Target, L-threonylcarbamoyladenylate synthase from Gammaproteobacteria: MKVTQSLITASGIIKNGGVIAYPTEGIWGIGGLNTSEIQQKIYLAKKRDDSKKFILLFKSSDQLFEHFPEAEKYKETINSFKNSFTTILLPLEKGKTAIRIPNYKRLVEFLDLIDKPLISTSANISGNEVCKTIEEIENIFKDKIEGILDMPLGGEKNPSRIYDLELDEYIR

Starting binder, a 68-residue minibinder: QKKKERRRQIKARLVSLFWQLQLNDDYGAHSSSSGSGSSSSSSKKEEKKAIEEEIRALFQEYERLQQQ

This is the structural model for those sequences.
Amino acid sequence: MKVTQSLITASGIIKNGGVIAYPTEGIWGIGGLNTSEIQQKIYLAKKRDDSKKFILLFKSSDQLFEHFPEAEKYKETINSFKNSFTTILLPLEKGKTAIRIPNYKRLVEFLDLIDKPLISTSANISGNEVCKTIEEIENIFKDKIEGILDMPLGGEKNPSRIYDLELDEYIR
Amino acid sequence: QKKKERRRQIKARLVSLFWQLQLNDDYGAHSSSSGSGSSSSSSKKEEKKAIEEEIRALFQEYERLQQQ
């Protein structure tokens, strides 16, 4: 398990198909590229029910629209959530999909180096409390993930709000 | 025609409620409620139960609308 303060090193691990623990706006997360192989690694590492889905993080709305072109019809609404720490449920043809564009500058820099959507889920064994320190992550996820990005949390004290674009309302 | 629109609304609401359950459990809301609230395991259990009850009620309404 590689513990690094280098965004370049951590993004390289992600690009090579690795799973990384990394800090988000409010909590430690775990993620990798959004492929079936990486999702399965994360399900196994967390002992998570594989019927549960993940949030996808994007560096920008432009990256979101490049990845999901049908989301562009919601462009004004999506852009209005910039800086609001809000997870958005997009009504896509393949199914309603949870996404977030972070307002945590270091996390956005990390996403920019990856230059692909990043899976986001809490850094915990499913059902347990989220890890709060690198030491906890090392102890729990040793031999299950490839690295840890050592940088601060983004300072949010509460979970993100959740906005459903199809219903045009907050559900949390 | 109104029945079709109501059925569509119910489906959209059901999908949203399933996401809410999942995200409350697994994307930090469940584990990260360390703020100044009175959030506790019993409060989260009551919230989960309320969401599940709404899901059941919506399924029943959907079925009634299909049967005419």

The site is a patch of target strands and nearby loops. Its nonpolar residues include Ile55, Leu89, Ala98, Ile162 and Ile171, and its charged ones include Arg48, Lys96, Asp164, Glu166, Glu169 and Arg172. The binder lays its first helix across this patch, with Trp19 packed against target Lys53, Leu89, Lys96, Thr97 and Ala98.

All structures and binding effects here are model predictions, not experimental findings. Every substitution is in the binder, and each round is compared with the template, the best design up to that point.

## Round 1: position 12

On this prediction, p.Ala12Leu would make binding weaker. Ala12, in the first helix, packs against target Glu166 and hydrogen-bonds through its backbone to target Lys96. Leucine reaches target Leu167 as well but gives up that bond. Binder Arg8 also loses its salt bridge to Glu166, while binder Asp26 gains a hydrogen bond to target Thr121. The extra bulk may hold this end of the helix away from its polar partners.

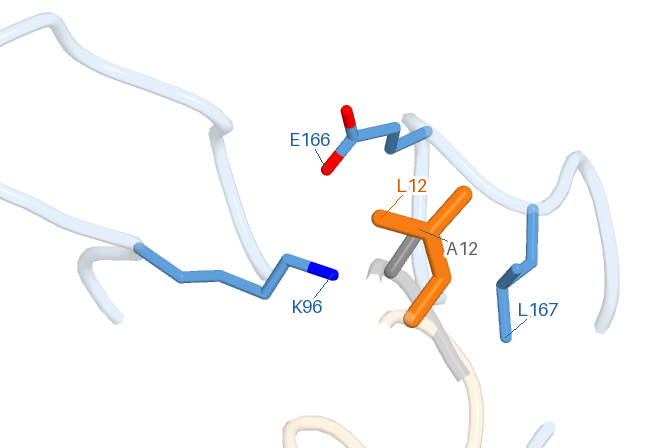
Close-up of p.Ala12Leu with target Lys96, Glu166 and Leu167, showing the old side chain in gray, the new one in orange and target residues in blue. Dashes in these pictures mark polar contacts in a single prediction; only those that persist from model to model count as bonds in the text.

## Round 2: position 16

For p.Ser16Val, the predicted binding is greatly weakened relative to the template. Ser16, one helical turn further on, hydrogen-bonds to target Asp164. Valine has no hydroxyl and adds a branch close to the backbone, so lost bonding or crowding could be responsible. The model cannot place the variant reliably, which leaves the cause open.

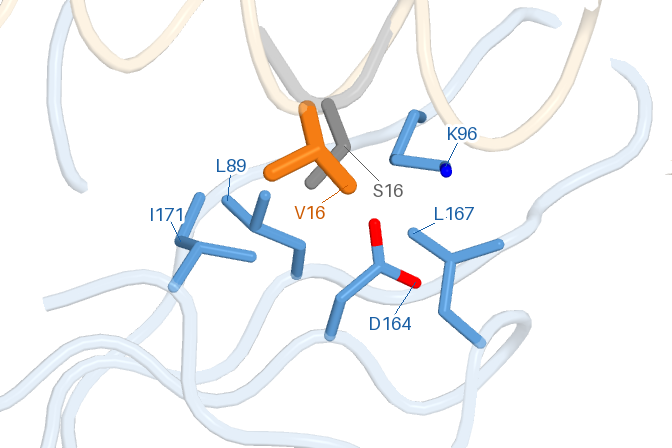
The p.Ser16Val variant laid onto the template's pose, with target Leu89, Lys96, Asp164, Leu167 and Ile171.

## Round 3: positions 12, 27 and 31

The modeled complex suggests that p.Ala12Gly, p.Tyr27Phe and p.Ser31Ile together loosen binding sharply. In the template, Ala12 rests on target Glu166, Tyr27 lies against target Ile55, and loop residue Ser31 grazes target Glu129. The substitutions remove a methyl, remove a hydroxyl and add nonpolar bulk, respectively. No dependable binding arrangement emerges, and their effects cannot be separated.

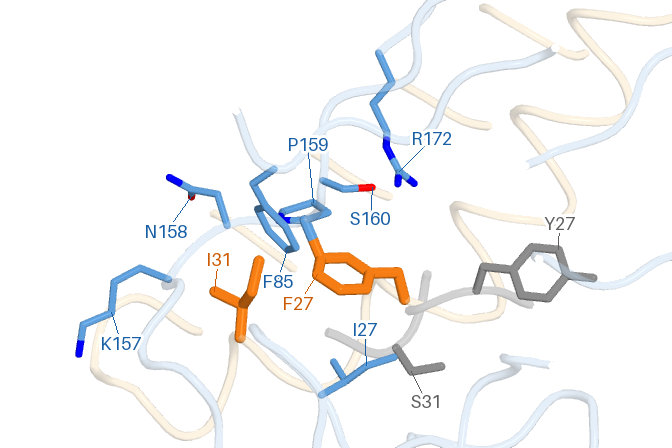
Close-up of p.Tyr27Phe and p.Ser31Ile with target residues including Ile27, Phe85, Pro159 and Arg172.

## Round 4: position 22

The model says p.Gln22Met weakens the interface. Gln22, on the first helix, packs against target Lys52 and hydrogen-bonds to the backbone of target Lys53. Methionine is similar in length and keeps the packing, but it has no amide and the bond disappears. That polar contact is probably what makes glutamine useful here.

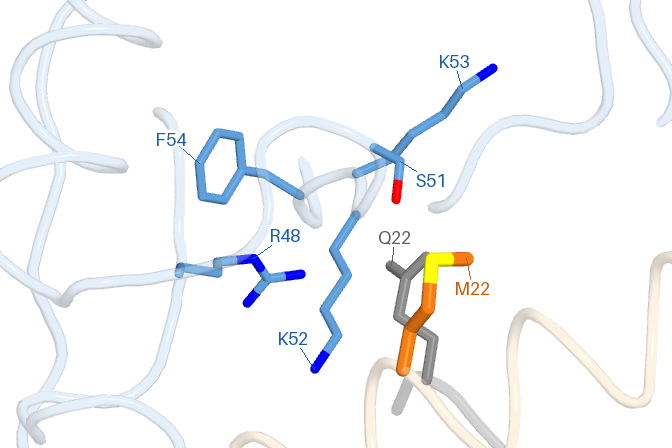
Close-up of p.Gln22Met with target Arg48, Ser51, Lys52, Lys53 and Phe54.

## Round 5: position 20

For the p.Gln20Trp variant, predicted affinity falls relative to the template. Like Gln20, tryptophan packs on target Ile171 and hydrogen-bonds to its backbone, but the binder shifts position. Binder Asp25 gains salt bridges to target Lys46 and Arg48, and the backbone of binder Gln22 bonds to Arg48.

Meanwhile, binder Ala12 leaves target Glu166, and binder Asp26 loses its links to target Arg48 and Ser122. Accommodating the large ring seems to cost more than the new contacts repay.

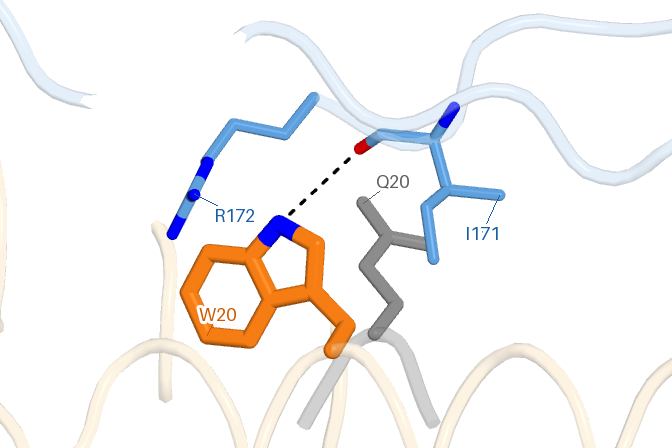
Close-up of p.Gln20Trp with target Ile171 and Arg172.

## Round 6: position 16

On this prediction, p.Ser16Gln would make binding much weaker. Glutamine could in principle replace serine's hydrogen bond to target Asp164, yet the model finds no convincing placement. With both a polar and a nonpolar replacement faring badly, limited room is a plausible explanation.

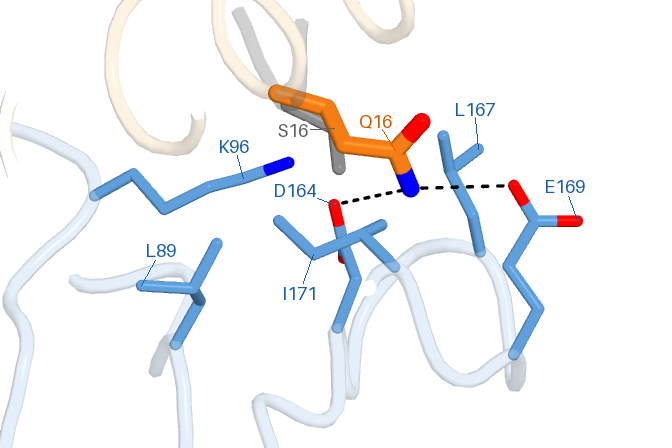
Close-up of p.Ser16Gln with target residues including Lys96, Asp164, Glu169 and Ile171.

## Round 7: positions 16, 23 and 28

With p.Ser16Thr, p.Leu23Met and p.Gly28Ser combined, the predicted binding is weakened. Threonine keeps the hydroxyl that serine offers target Asp164 but adds a methyl. Methionine replaces a leucine lying on target Ile55 and Ile162, while Gly28 has no lasting target contact to lose. The variant's placement is uncertain, and although crowding at 16 would fit, no one substitution can be blamed.

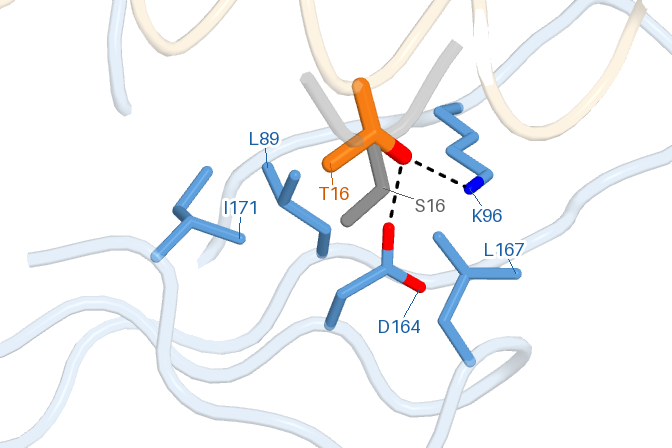
Close-up of p.Ser16Thr with target Leu89, Lys96, Asp164, Leu167 and Ile171.

## Round 8: positions 15, 16 and 24

The modeled complex suggests that p.Val15Glu, p.Ser16Asp and p.Asn24Gln loosen binding severely. These helix positions contact target Lys96, Asp164 and Arg172, respectively, in the template. Aspartate at 16 would bring a negative charge beside Asp164, and the longer amide at 24 might miss asparagine's hydrogen bond. Both ideas are conjecture, since the variant has no reliable modeled position.

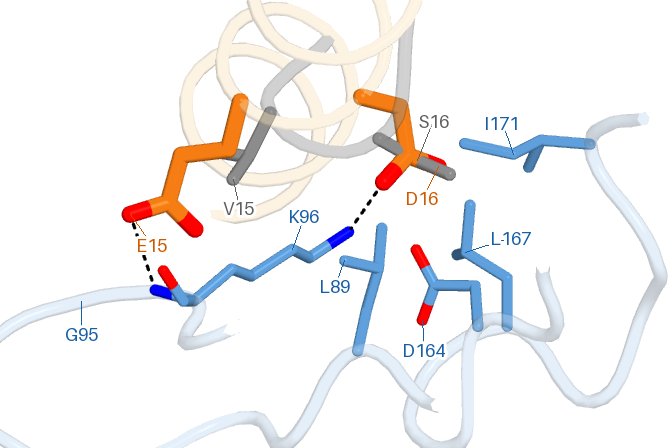
Close-up of p.Ser16Asp and p.Val15Glu with target residues including Gly95, Lys96 and Asp164.

## Round 9: positions 12, 16 and 22

The model says p.Ala12Gly, p.Ser16Gln and p.Gln22Asn greatly weaken the interface. Glycine removes the methyl near target Glu166, and asparagine shortens the side chain that reaches the backbone of target Lys53. No trustworthy complex results. Because p.Ser16Gln alone does similar damage, this round says little about the other two substitutions.

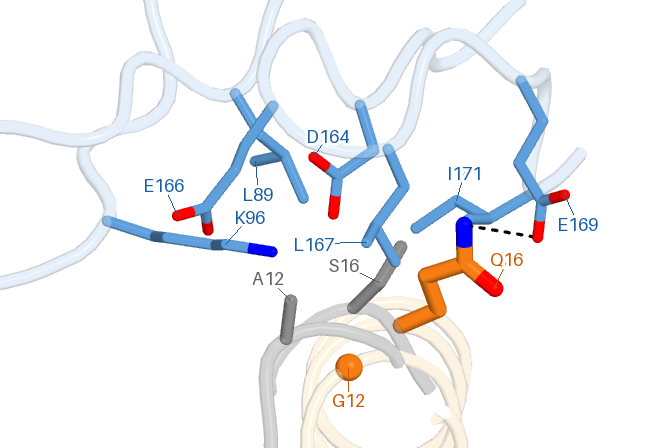
Close-up of p.Ser16Gln and p.Ala12Gly with target residues including Lys96, Asp164 and Glu166.

## Round 10: position 26

For the p.Asp26Asn variant, predicted affinity drops. Asp26, late in the first helix, forms a salt bridge with target Arg48 and bonds through its backbone to target Ser122. Asparagine keeps neither contact and only brushes target Asn124, Gly127, Asn128 and Val130. The binder moves, and its Arg8 loses the bridge to target Glu166. Since the two side chains have nearly the same shape, the negative charge probably helps hold the helix in place.

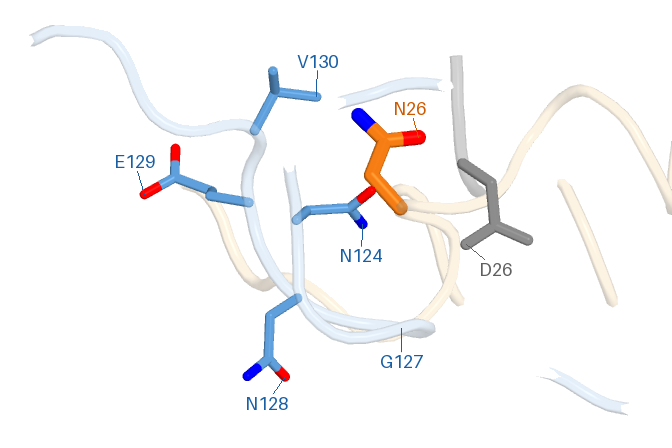
Close-up of p.Asp26Asn, with the old binder laid onto the new pose, beside target Asn124, Gly127, Asn128, Glu129 and Val130.

## Round 11: position 32

On this prediction, p.Ser32Gly would make binding little different, and the template stays. Ser32 lies in the loop after the first helix and has no consistent target partner. Glycine only skims target Glu129, so little appears to be gained or lost.

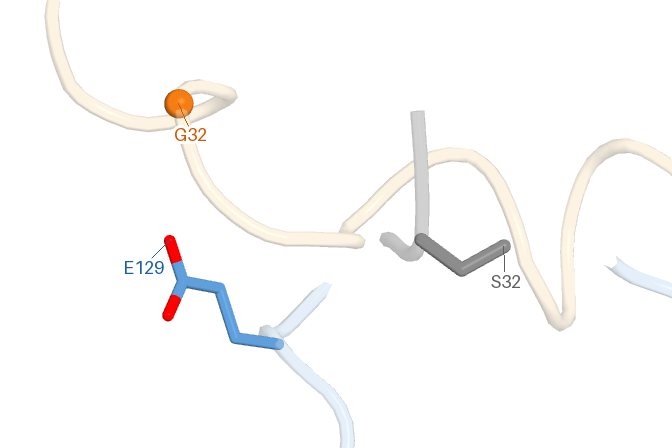
Close-up of p.Ser32Gly, with the old binder laid onto the new pose, beside target Glu129.

## Round 12: positions 12, 16 and 27

For p.Ala12Met, p.Ser16Trp and p.Tyr27His together, the predicted binding is much weakened. The small residues facing target Glu166 and Asp164 both grow, and a smaller, more polar ring replaces the tyrosine on target Ile55. The model cannot settle on a complex. Crowding at 12 and 16 would agree with earlier rounds, but no effect is isolated.

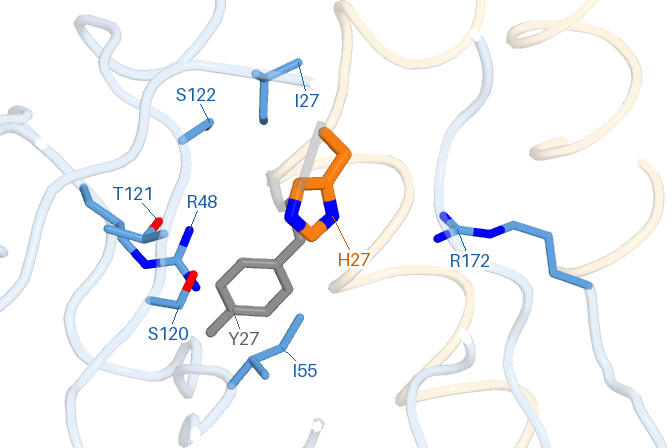
The p.Tyr27His substitution, with the variant laid onto the template's pose, beside target residues including Ile27, Arg48, Ile55 and Ser122.

## Round 13: position 15

The modeled complex suggests that p.Val15Gly tightens binding, and this variant becomes the template. Val15 packs against target Lys96, which glycine hardly reaches. The backbone of binder Asp26 gains a hydrogen bond to target Asn124, but binder Ser16 loses its bond to target Asp164, and binder Trp19 loses packing on Lys96 and target Thr97.

These contacts do not readily explain the gain. Glycine usually destabilizes a helix, though removing the side chain may let this one settle differently.

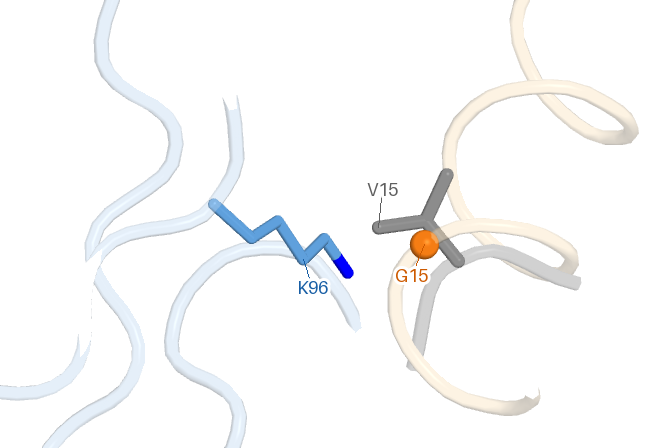
Close-up of p.Val15Gly with target Lys96.

## Round 14: positions 12, 16 and 27

The model says p.Ala12Asn, p.Ser16Phe and p.Tyr27Arg weaken the interface drastically. In the new template, Ala12 still meets target Lys96 and Glu166, Ser16 lightly touches target Asp164 and its neighbors, and Tyr27 packs against target Ile27, Ser122, Val130 and Pro159. The variant cannot be positioned with confidence. Added bulk at 12 and 16, or a positive charge near target Arg172, could each contribute.

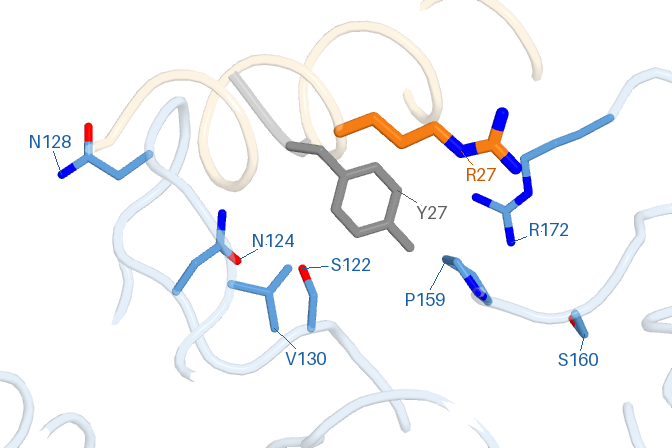
The p.Tyr27Arg substitution, with the variant laid onto the template's pose, beside target residues including Ser122, Val130, Pro159 and Arg172.

## Round 15: position 20

For the p.Gln20Leu variant, predicted affinity rises, and the substitution joins p.Val15Gly in the template. Gln20 by now only packs against target Ile171, so its amide has no bond to lose. Leucine contacts both Ile171 and target Arg172. A moderate nonpolar side chain plausibly fits this surface without the displacement seen with tryptophan.

Binder Ser16 regains its bond to target Asp164, and binder Trp19 adds packing on target Phe54 and Lys96. Binder Arg8, Asp26 and Tyr27 lose contacts with target Glu166, Asn124 and Ser122, respectively.

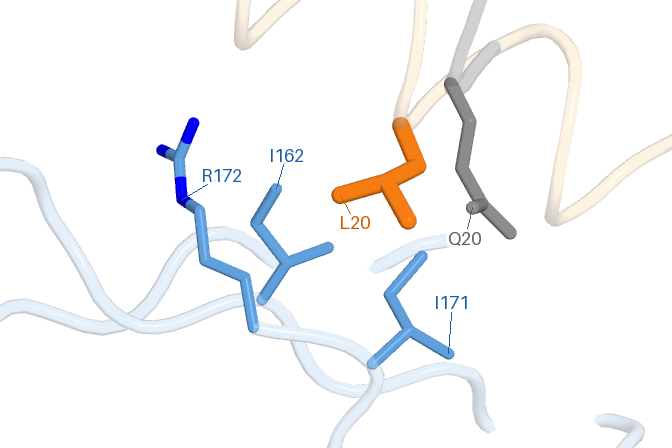
Close-up of p.Gln20Leu with target Ile162, Ile171 and Arg172.

## Round 16: position 23

On this prediction, p.Leu23Trp would make binding far weaker. Tryptophan keeps leucine's packing on target Ile55 and Ile162 and extends to target Pro159 and Arg172. However, binder Leu20 and Asn24 both lose hold of Arg172, and binder Trp19 parts from target Thr97. Binder Asp26 and Tyr27 recover contacts with target Asn124 and Ser122, apparently too little to compensate. The large ring seems to gain its contacts at its neighbors' expense.

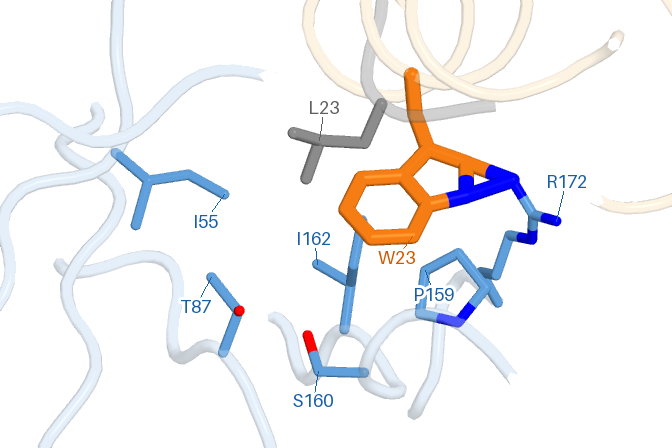
Close-up of p.Leu23Trp with target residues including Ile55, Pro159, Ile162 and Arg172.

## Round 17: positions 16, 23 and 27

With p.Ser16Ala, p.Leu23Ile and p.Tyr27Glu combined, the predicted binding is improved, and all three enter the template. Alanine gives up serine's hydrogen bond but packs against target Asp164 and Ile171, suggesting that small size matters more than the hydroxyl. Isoleucine preserves the packing on target Ile55 and Ile162.

Tyr27 had been lying against target Ile27, Asn158 and Pro159 and bonding to the Asn158 backbone. Glutamate trades those contacts for a salt bridge with target Arg172. The charge pairing is an appealing explanation, but the credit belongs to the set.

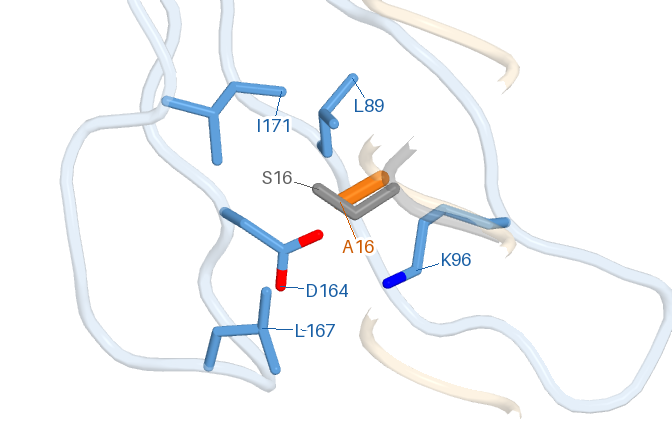
Close-up of p.Ser16Ala with target Leu89, Lys96, Asp164, Leu167 and Ile171.

## Round 18: position 25

The modeled complex suggests that p.Asp25Glu leaves binding about the same, and it is not carried forward. Asp25, on the first helix, has no persistent target contact, whereas the longer glutamate forms a salt bridge with target Lys52. Water may compete for this pair, which would explain why it adds so little.

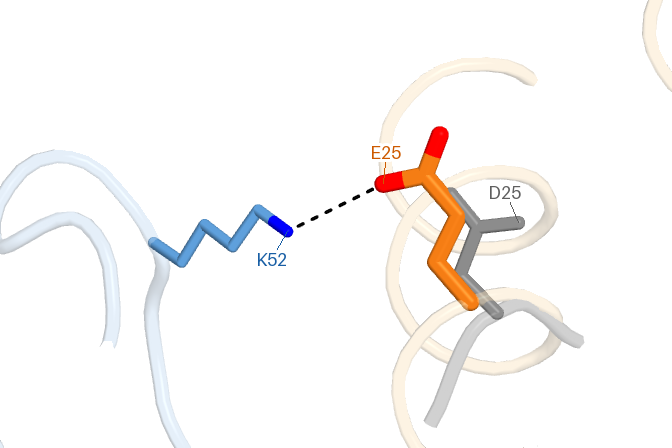
Close-up of p.Asp25Glu with target Lys52.

## The resulting design

The best design overall is the round 17 template: QKKKERRRQIKARLGALFWLLQINDDEGAHSSSSGSGSSSSSSKKEEKKAIEEEIRALFQEYERLQQQ

It carries p.Val15Gly, p.Ser16Ala, p.Gln20Leu, p.Leu23Ile and p.Tyr27Glu. Its predicted binding is far better than that of the starting binder, and its interface is modeled with confidence.

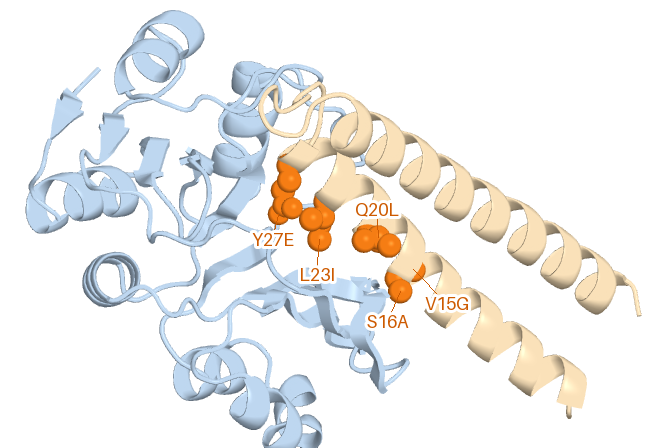
The whole final complex, with the target in pale blue, the binder in pale orange and side chains that differ from the start as orange spheres.

## What the target wants

The predictions favor a helix with small residues at 12, 15 and 16, facing target Lys96, Asp164 and Glu166. Binder Trp19, never substituted, packs broadly across target Lys53, Phe54, Leu89 and Lys96 to Ala98. Beside it, medium aliphatic side chains suit position 20, against target Arg172, and position 23, against target Ile55 and Ile162.

Around this core, the predictions favor binder Gln22 bonding to the target Lys53 backbone and a negative charge at 26 for target Arg48. The best design also pairs binder Asn24 and Glu27 with target Arg172, binder Arg13 with target Glu169, and binder His30 with the target loop at Gly127 to Glu129, though none of these is tested alone.

The changes to avoid, on these predictions, are anything larger than serine at 16, added bulk at 12, tryptophan at 20 or 23, and loss of the amide at 22 or the charge at 26. An added contact appears worthwhile only if the rest of the helix stays well seated.